A glutamate sits on a helix beside a patch of phenylalanine and leucine side chains in the target, a DUF5678 domain-containing protein from unclassified Candidatus Altiarchaeales. The binder is a 125-residue nanobody.

Target: MTEEFLYFKRHLSELEKRYGGEVIAISDKKVIAHGKDMNKVYEDARTIVGNKHIFVTEIPKEKELLIL

Starting nanobody: QVQLVESGGGSVQAGGSLRLSCVASGDTDGILYAGWFRQAPGKEREGVAALDVGDRKTYYADSVKGRFTVSLDNAKNTVYLQMNSLKPEDTALYYCAARAIGGPEDKVNKSKIYWGQGTQVTVSA

Co-folded model of the target and the binder:
Amino acid sequence: MTEEFLYFKRHLSELEKRYGGEVIAISDKKVIAHGKDMNKVYEDARTIVGNKHIFVTEIPKEKELLIL
Amino acid sequence: QVQLVESGGGSVQAGGSLRLSCVASGDTDGILYAGWFRQAPGKEREGVAALDVGDRKTYYADSVKGRFTVSLDNAKNTVYLQMNSLKPEDTALYYCAARAIGGPEDKVNKSKIYWGQGTQVTVSA
Repeated sequence: MTEEFLYFKRHLSELEKRYGGEVIAISDKKVIAHGKDMNKVYEDARTIVGNKHIFVTEIPKEKELLIL
Repeated sequence: QVQLVESGGGSVQAGGSLRLSCVASGDTDGILYAGWFRQAPGKEREGVAALDVGDRKTYYADSVKGRFTVSLDNAKNTVYLQMNSLKPEDTALYYCAARAIGGPEDKVNKSKIYWGQGTQVTVSA
């Protein structure tokens, strides 16, 4: 597991509350970009951190855990 | 890939209790949420209970609050559903479900939902 993935798992509840229904990009133990469009979030994050590893993922809304 | 296997279903009288188990195997490190859904004959599948694997926060459908408890044994990769004060309306096929990602990718990690085959719960009046 990468450091970014571990950060994501450890903070998932907080990230859900803040970014539910969005896409986020994590690098350097923080969210560096977010938004509705996966491609834009990835490009924004890449512009910020260059060649560093980034972890990009969708964040489901809490209510969607029971609805699917 | 994640595989989910449910057990613990059966027949009980109203007011009785059952405990369902769901064992996860495969790429379990990427599981973010695990939970239980049910489907009664002629009805849509509905969410029953869910658990956030990271902080253990739990979520319940209103119809089961106070009667059902979802829990996780991380060492066994097993999610439980304790069902107390069962009612005939709880009769359904109960499915374990997990939302997981497969770890880092070049660009974007998308989550998938994995389903078990279900275990039947029948509650008689």

All structures and binding effects here are model predictions, and experiments might show otherwise. Numbering is sequential along each chain, with no antibody scheme. Each mutant is made from and compared with the parent, the best design so far, which changes only where stated.

## Mutant 1

Problem: Binder Lys57 grazes target Glu62, while binder Tyr59 rests on target Glu62, Leu65 and Leu66. Is K57Q/Y59K predicted to bind more tightly than the parent?

Solution: No, about as tightly. Lys59 still meets both leucines, so the ring seems dispensable.

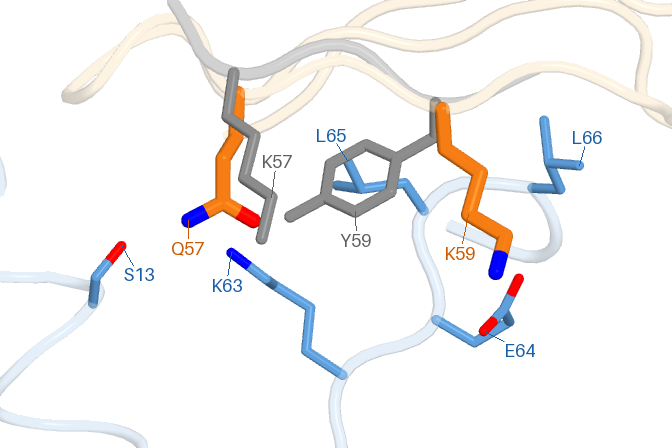
K57Q/Y59K near target Lys63, Leu65 and Leu66, with the parent laid onto the new pose, old side chains gray, new ones orange and target residues blue. Here and below, any dashes link polar atoms that lie close in one sampled model; the description keeps to bonds found in a majority of the models.

## Mutant 2

Problem: Binder Asp55 hydrogen-bonds to target Ser13, and binder Val108 contacts target Met38 and Val56. What is the verdict on D55S/V108P?

Solution: Indifferent: no real change in predicted binding. Ser55 loses the hydrogen bond, while Pro108 adds target Tyr42. The effects may be small or may cancel.

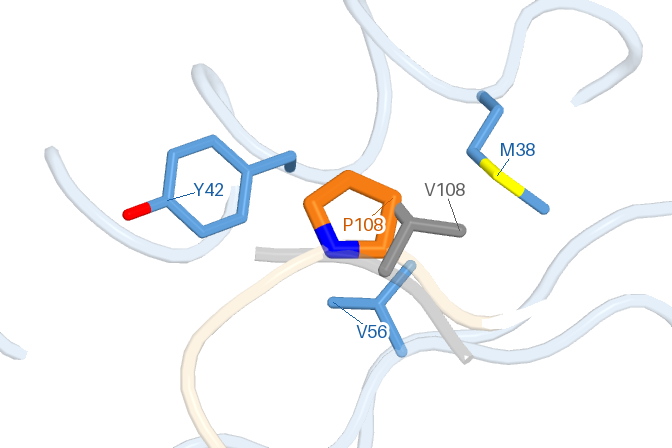
V108P beside target Met38, Tyr42 and Val56.

## Mutant 3

Problem: Binder Tyr33 touches target Leu12, Pro60 and Leu65 and hydrogen-bonds to Glu16. Binder Ser111 brushes target Glu58. True or false: Y33D/S111K costs binding?

Solution: True, predicted binding drops. No reliable pose emerges, but repulsion between Asp33 and target Glu16 is a plausible cause.

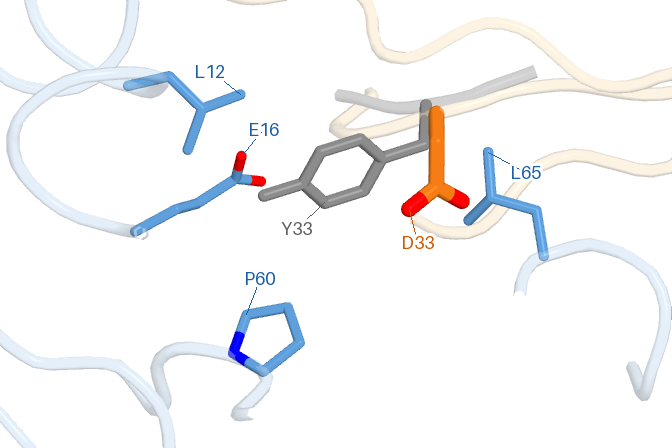
Y33D with target Leu12, Glu16, Pro60 and Leu65.

## Mutant 4

Problem: Binder Asp55 hydrogen-bonds to target Ser13, and binder Arg99 leans on target Pro60. Is D55H/R99N expected to bind more tightly?

Solution: No, less tightly. The modelled complex is too uncertain to show why.

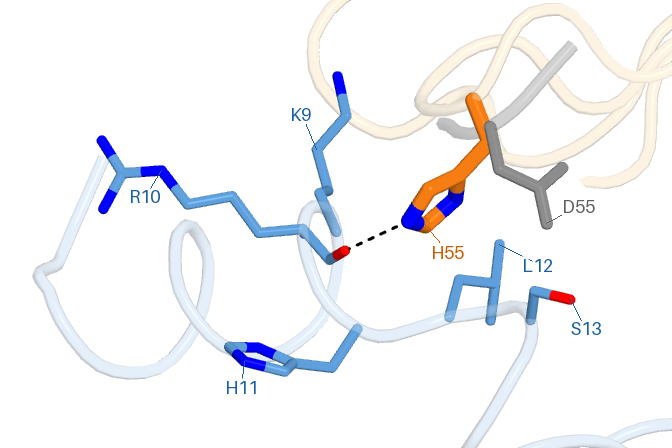
D55H beside target Lys9 through Ser13.

## Mutant 5

Problem: Neither binder Val53, in CDR2, nor Gly103, in CDR3, touches the target consistently. What is the verdict on V53T/G103L?

Solution: Favorable: stronger predicted binding, so this becomes the parent. Thr53 only skims target Lys9, and Leu103 finds no lasting contact. New hydrogen bonds join the binder's Ile31 backbone to target Lys9 and binder Tyr59 to target Glu16, suggesting an indirect effect on the loops.

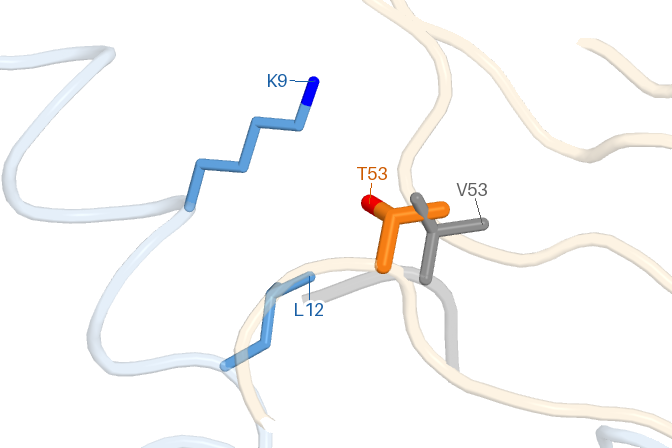
V53T near target Lys9 and Leu12.

## Mutant 6

Problem: Binder Ala97 grazes target Leu68, and binder Lys110 lies against target Met38. True or false: A97L/K110M costs binding?

Solution: False; modelled binding is retained. In a shifted pose, Leu97 settles on Leu68 and Met110 meets target Tyr42 and Val56. The two newly gained hydrogen bonds disappear, perhaps offsetting this packing.

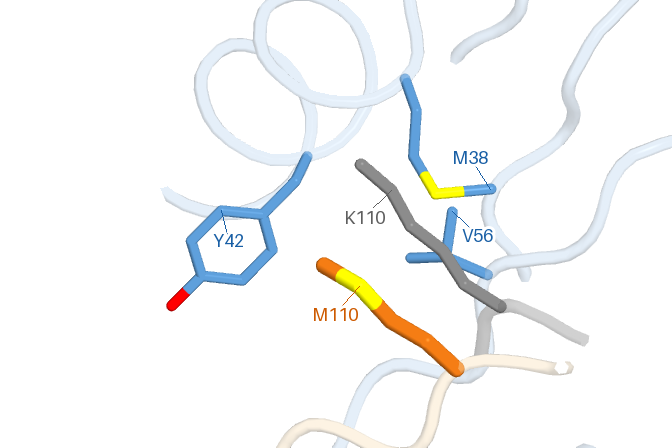
K110M near target Met38, Tyr42 and Val56, with the parent overlaid on the new pose.

## Mutant 7

Problem: Binder Asp29 touches target Met1 and makes a backbone hydrogen bond to Lys9. Binder Val108 contacts target Met38 and Val56. Is D29E/V108W predicted to bind more tightly?

Solution: No, about as tightly. Those contacts persist and Trp108 adds target Asn39, but binder Pro104 leaves target Phe5 and Phe55, possibly an even trade.

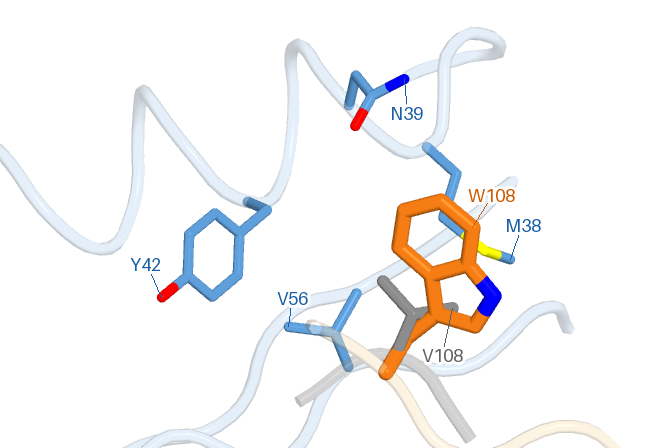
V108W among target Met38, Asn39, Tyr42 and Val56.

## Mutant 8

Problem: Binder Asp55 hydrogen-bonds to target Ser13, and binder Ile101, in CDR3, sits against target Phe5 and Phe55. What is the verdict on D55S/I101L?

Solution: Favorable: computed binding strengthens, and both swaps carry forward. Ser55 lets go of Ser13, Leu101 keeps both phenylalanines, and a shift brings binder Tyr33 onto target Leu66 and Ile67. Leucine may fit the aromatic patch better, though neither swap is tested alone.

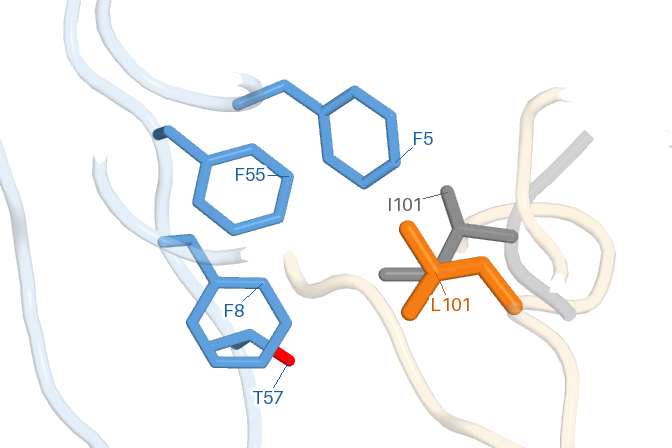
I101L with target Phe5, Phe8, Phe55 and Thr57.

## Mutant 9

Problem: Binder Tyr33 hydrogen-bonds to target Glu16 and touches Leu12, Leu66 and Ile67. Binder Asp52 brushes target Leu12 and Ser13. True or false: Y33E/D52G costs binding?

Solution: True, predicted binding weakens. The pose shifts, with Glu33 leaving Glu16 for target Leu65 through Ile67 and Gly52 just reaching Leu65. As with Y33D, like charges probably repel.

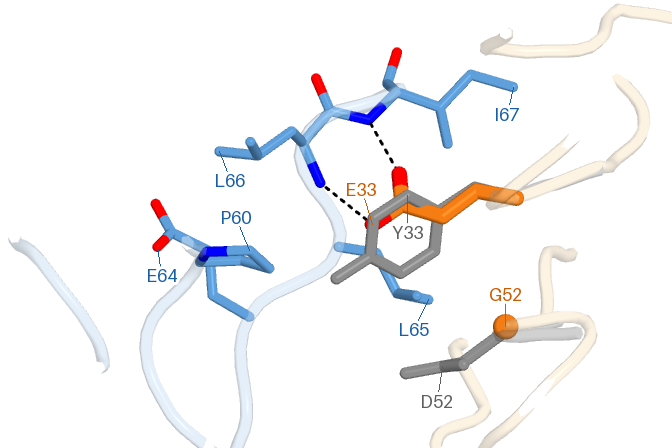
Y33E/D52G near target Leu65, Leu66 and Ile67, with the parent overlaid on the new pose.

## Mutant 10

Problem: Binder Asp29 contacts target Met1 and Lys9, and binder Arg99 rests on target Pro60 and Leu66. Is D29W/R99F expected to bind more tightly?

Solution: No, about as tightly, though in a different pose. Trp29 adds target Phe5, while Phe99 makes only glancing contacts, so gain and loss may balance.

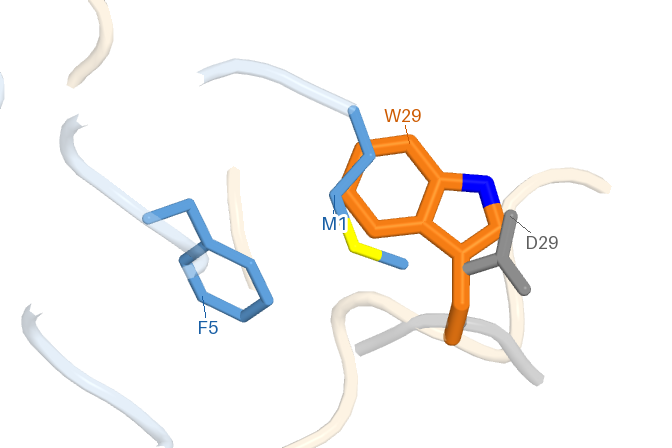
D29W beside target Met1 and Phe5.

## Mutant 11

Problem: Binder Val108 touches target Met38, Val56 and Thr57, while binder Lys112 has no stable partner. What is the verdict on V108P/K112S?

Solution: Unfavorable: weaker predicted binding. Pro108 trades Thr57 for target Tyr42, Ser112 stays free, and a shift takes binder Tyr33 off target Leu66 and Ile67. Since mutant 2 tolerates this proline, the changed parent or K112S may be responsible.

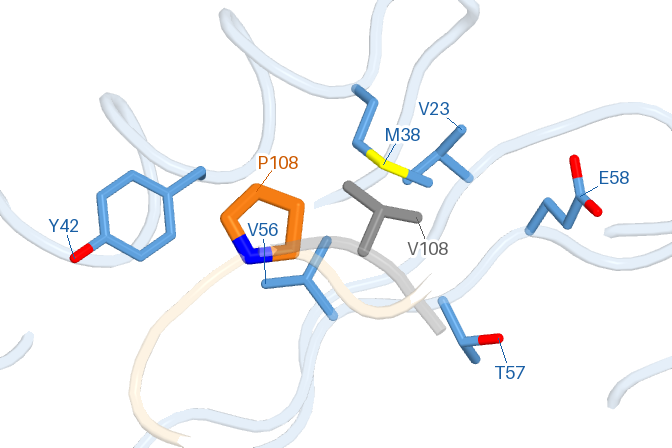
V108P with target Met38, Tyr42, Val56 and Thr57.

## Mutant 12

Problem: Binder Asp106 skims target Met38, and binder Lys107 lies on target Tyr42. True or false: D106I/K107F costs binding?

Solution: False; computed binding holds. Phe107 keeps Tyr42 and Ile106 makes no lasting contact, so the added hydrophobic surface apparently buys little.

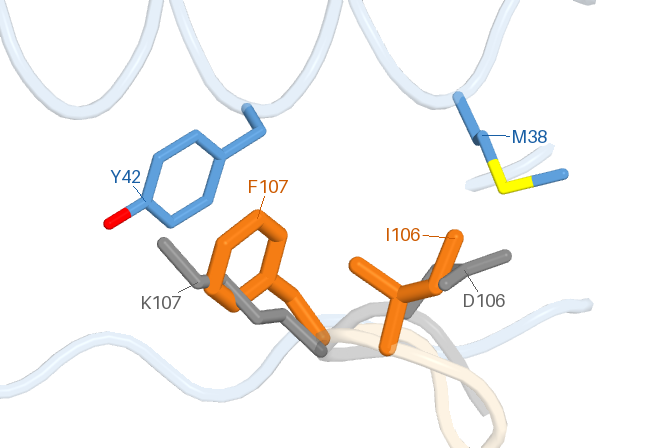
D106I/K107F near target Met38 and Tyr42.

## Mutant 13

Problem: Binder Ala97 and Ala98, at the base of CDR3, lightly touch target Leu66. Is A97Y/A98V predicted to bind more tightly?

Solution: No, less tightly. Tyr97 hydrogen-bonds to the backbone of target Leu65, but Val98 loses contact and binder Tyr33 slips off target Leu66 and Ile67. The combined bulk may displace the target's tail.

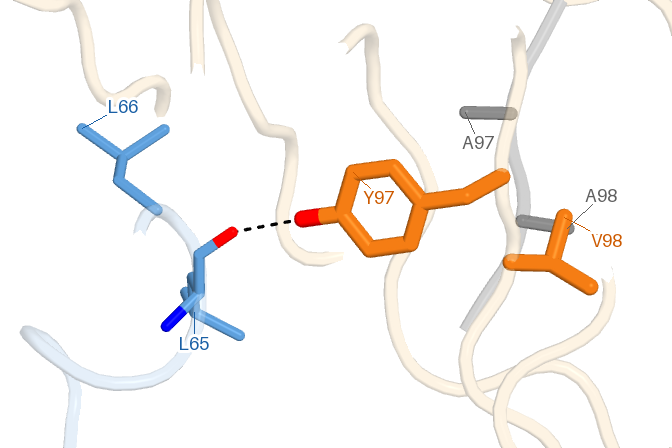
A97Y/A98V beside target Leu65 and Leu66.

## Mutant 14

Problem: Binder Tyr33, in CDR1, hydrogen-bonds to target Glu16 and touches Leu12, Leu66 and Ile67. Binder Ile113 grazes target Glu64. What is the verdict on Y33R/I113V?

Solution: Favorable: much stronger predicted binding, making this the parent. Arg33 forms a salt bridge with Glu16 and lies against target Leu12 and Leu68, while Val113 brushes Leu68. Charge pairing is the likely reason, consistent with both acidic swaps at 33 faring worse, although I113V may contribute.

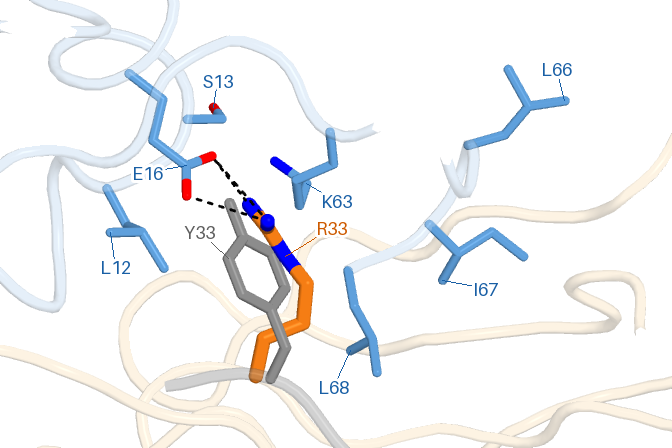
Y33R with target Leu12, Glu16 and Leu66 through Leu68.

## Mutant 15

Problem: Binder Asp29 contacts target Met1 and Lys9, and binder Leu32 nestles against target Phe5 and Phe8. True or false: D29N/L32H costs binding?

Solution: True, modelled binding falls. Asn29 loses the backbone hydrogen bond to Lys9, His32 trades Phe5 for target Leu12, and binder Asn109 and Lys110 lose their bonds to target Glu58. Polar histidine may suit the aromatic patch poorly.

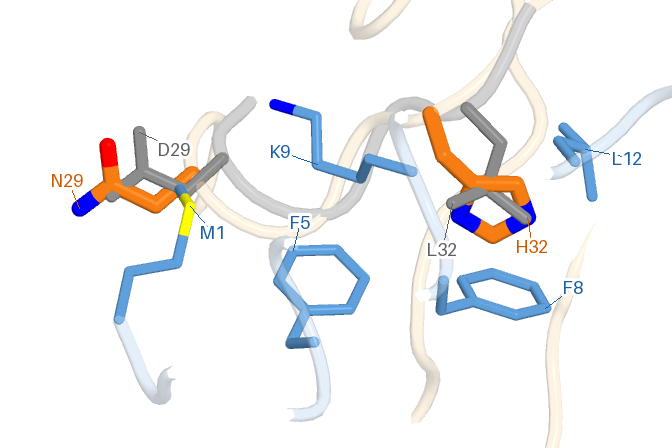
D29N/L32H near target Met1, Phe5, Phe8, Lys9 and Leu12.

## Mutant 16

Problem: In CDR2, binder Ala50 sits against target Ile67, and binder Asp52 skims target Leu12 and Ser13. Is A50W/D52M expected to bind more tightly?

Solution: No, far less tightly. Met52 settles on Leu12, but Trp50 loses Ile67 and only grazes target Leu65 and Leu66. Tryptophan may be too large for the space beside the tail.

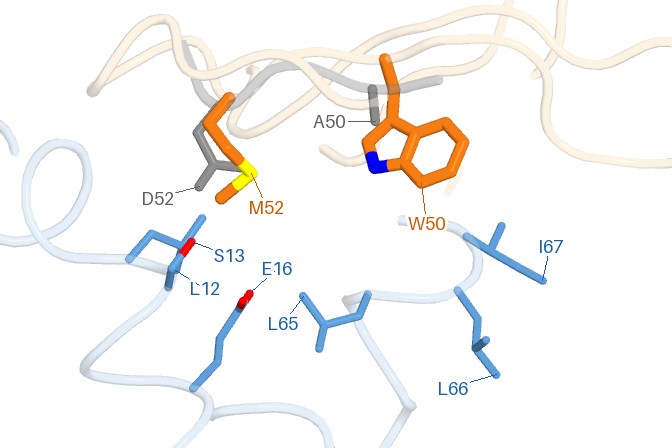
A50W/D52M with target Leu12, Ser13 and Leu65 through Ile67.

## Mutant 17

Problem: Binder Gly30 brushes target Phe5, and binder Gly102 has no consistent contact. What is the verdict on G30N/G102L?

Solution: Indifferent: predicted binding hardly changes. Neither new side chain adds contact, which probably explains it.

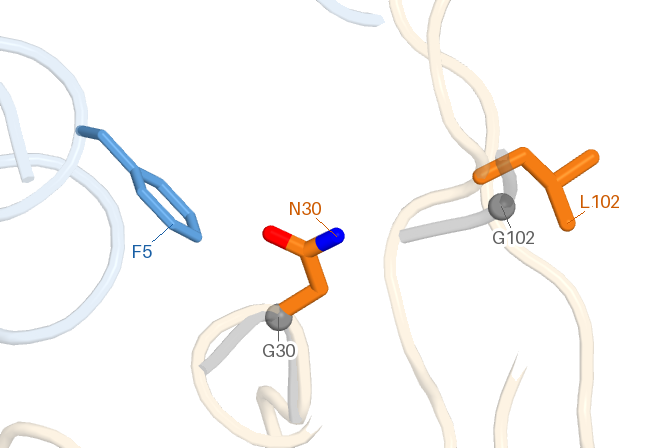
G30N/G102L with target Phe5.

## Mutant 18

Problem: Binder Val108 rests on target Met38, Val56 and Thr57, and binder Val113 just reaches target Leu68. True or false: V108I/V113F costs binding?

Solution: True, computed binding weakens. Ile108 keeps the same partners and Phe113 engages Leu68 more fully, so the contacts do not explain the loss.

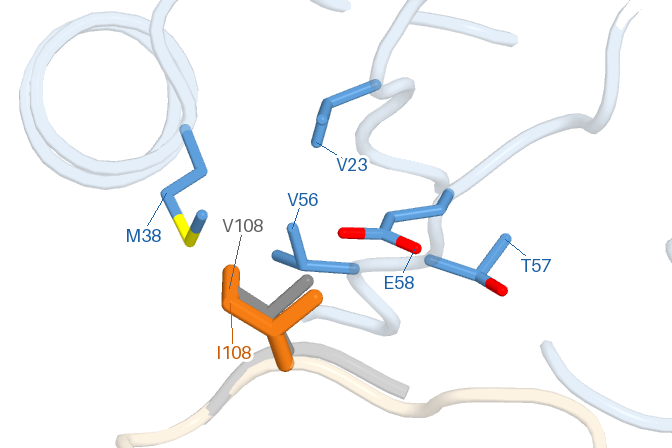
V108I beside target Met38, Val56 and Thr57.

## What the target wants

The best design carries Y33R/V53T/D55S/I101L/G103L/I113V, from mutants 5, 8 and 14. Its interface is confidently modelled, and it is predicted to bind far better than the start.

Final nanobody: QVQLVESGGGSVQAGGSLRLSCVASGDTDGILRAGWFRQAPGKEREGVAALDTGSRKTYYADSVKGRFTVSLDNAKNTVYLQMNSLKPEDTALYYCAARALGLPEDKVNKSKVYWGQGTQVTVSA

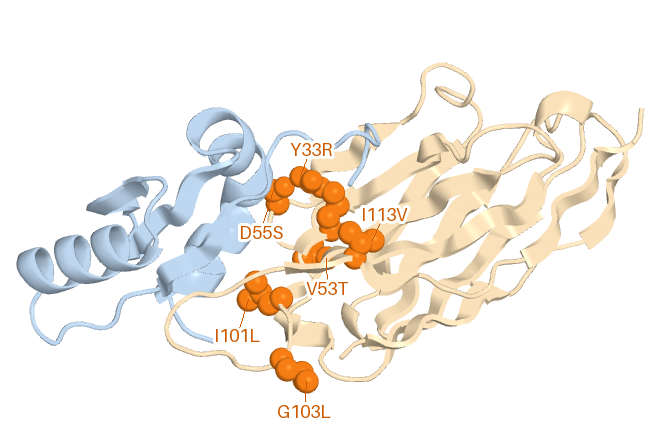
The whole final complex, target pale blue and binder pale orange, with side chains that differ from the start as orange spheres.

Because the swaps come in pairs, preferences at single positions are inferences. The predictions favor arginine at binder position 33, opposite target Glu16, and leucines at binder 32 and 101 against the target's Phe5, Phe8 and Phe55 patch. Binder Phe37 and a small Ala50 accommodate the target's hydrophobic tail. In CDR3, Val108 covers target Met38 and Val56, binder Asn109 pairs its backbone with the target strand at Val56 and Glu58, and binder Lys110 forms a salt bridge with Glu58.

The predictions disfavor pairs that put an acid at binder 33, histidine at 32, or a large aromatic at 50, 97 or 113. Pairs with aromatics at binder 29, 107 or 108 are tolerated but bring no predicted gain, so matching charge and shape appears to matter more than adding bulk.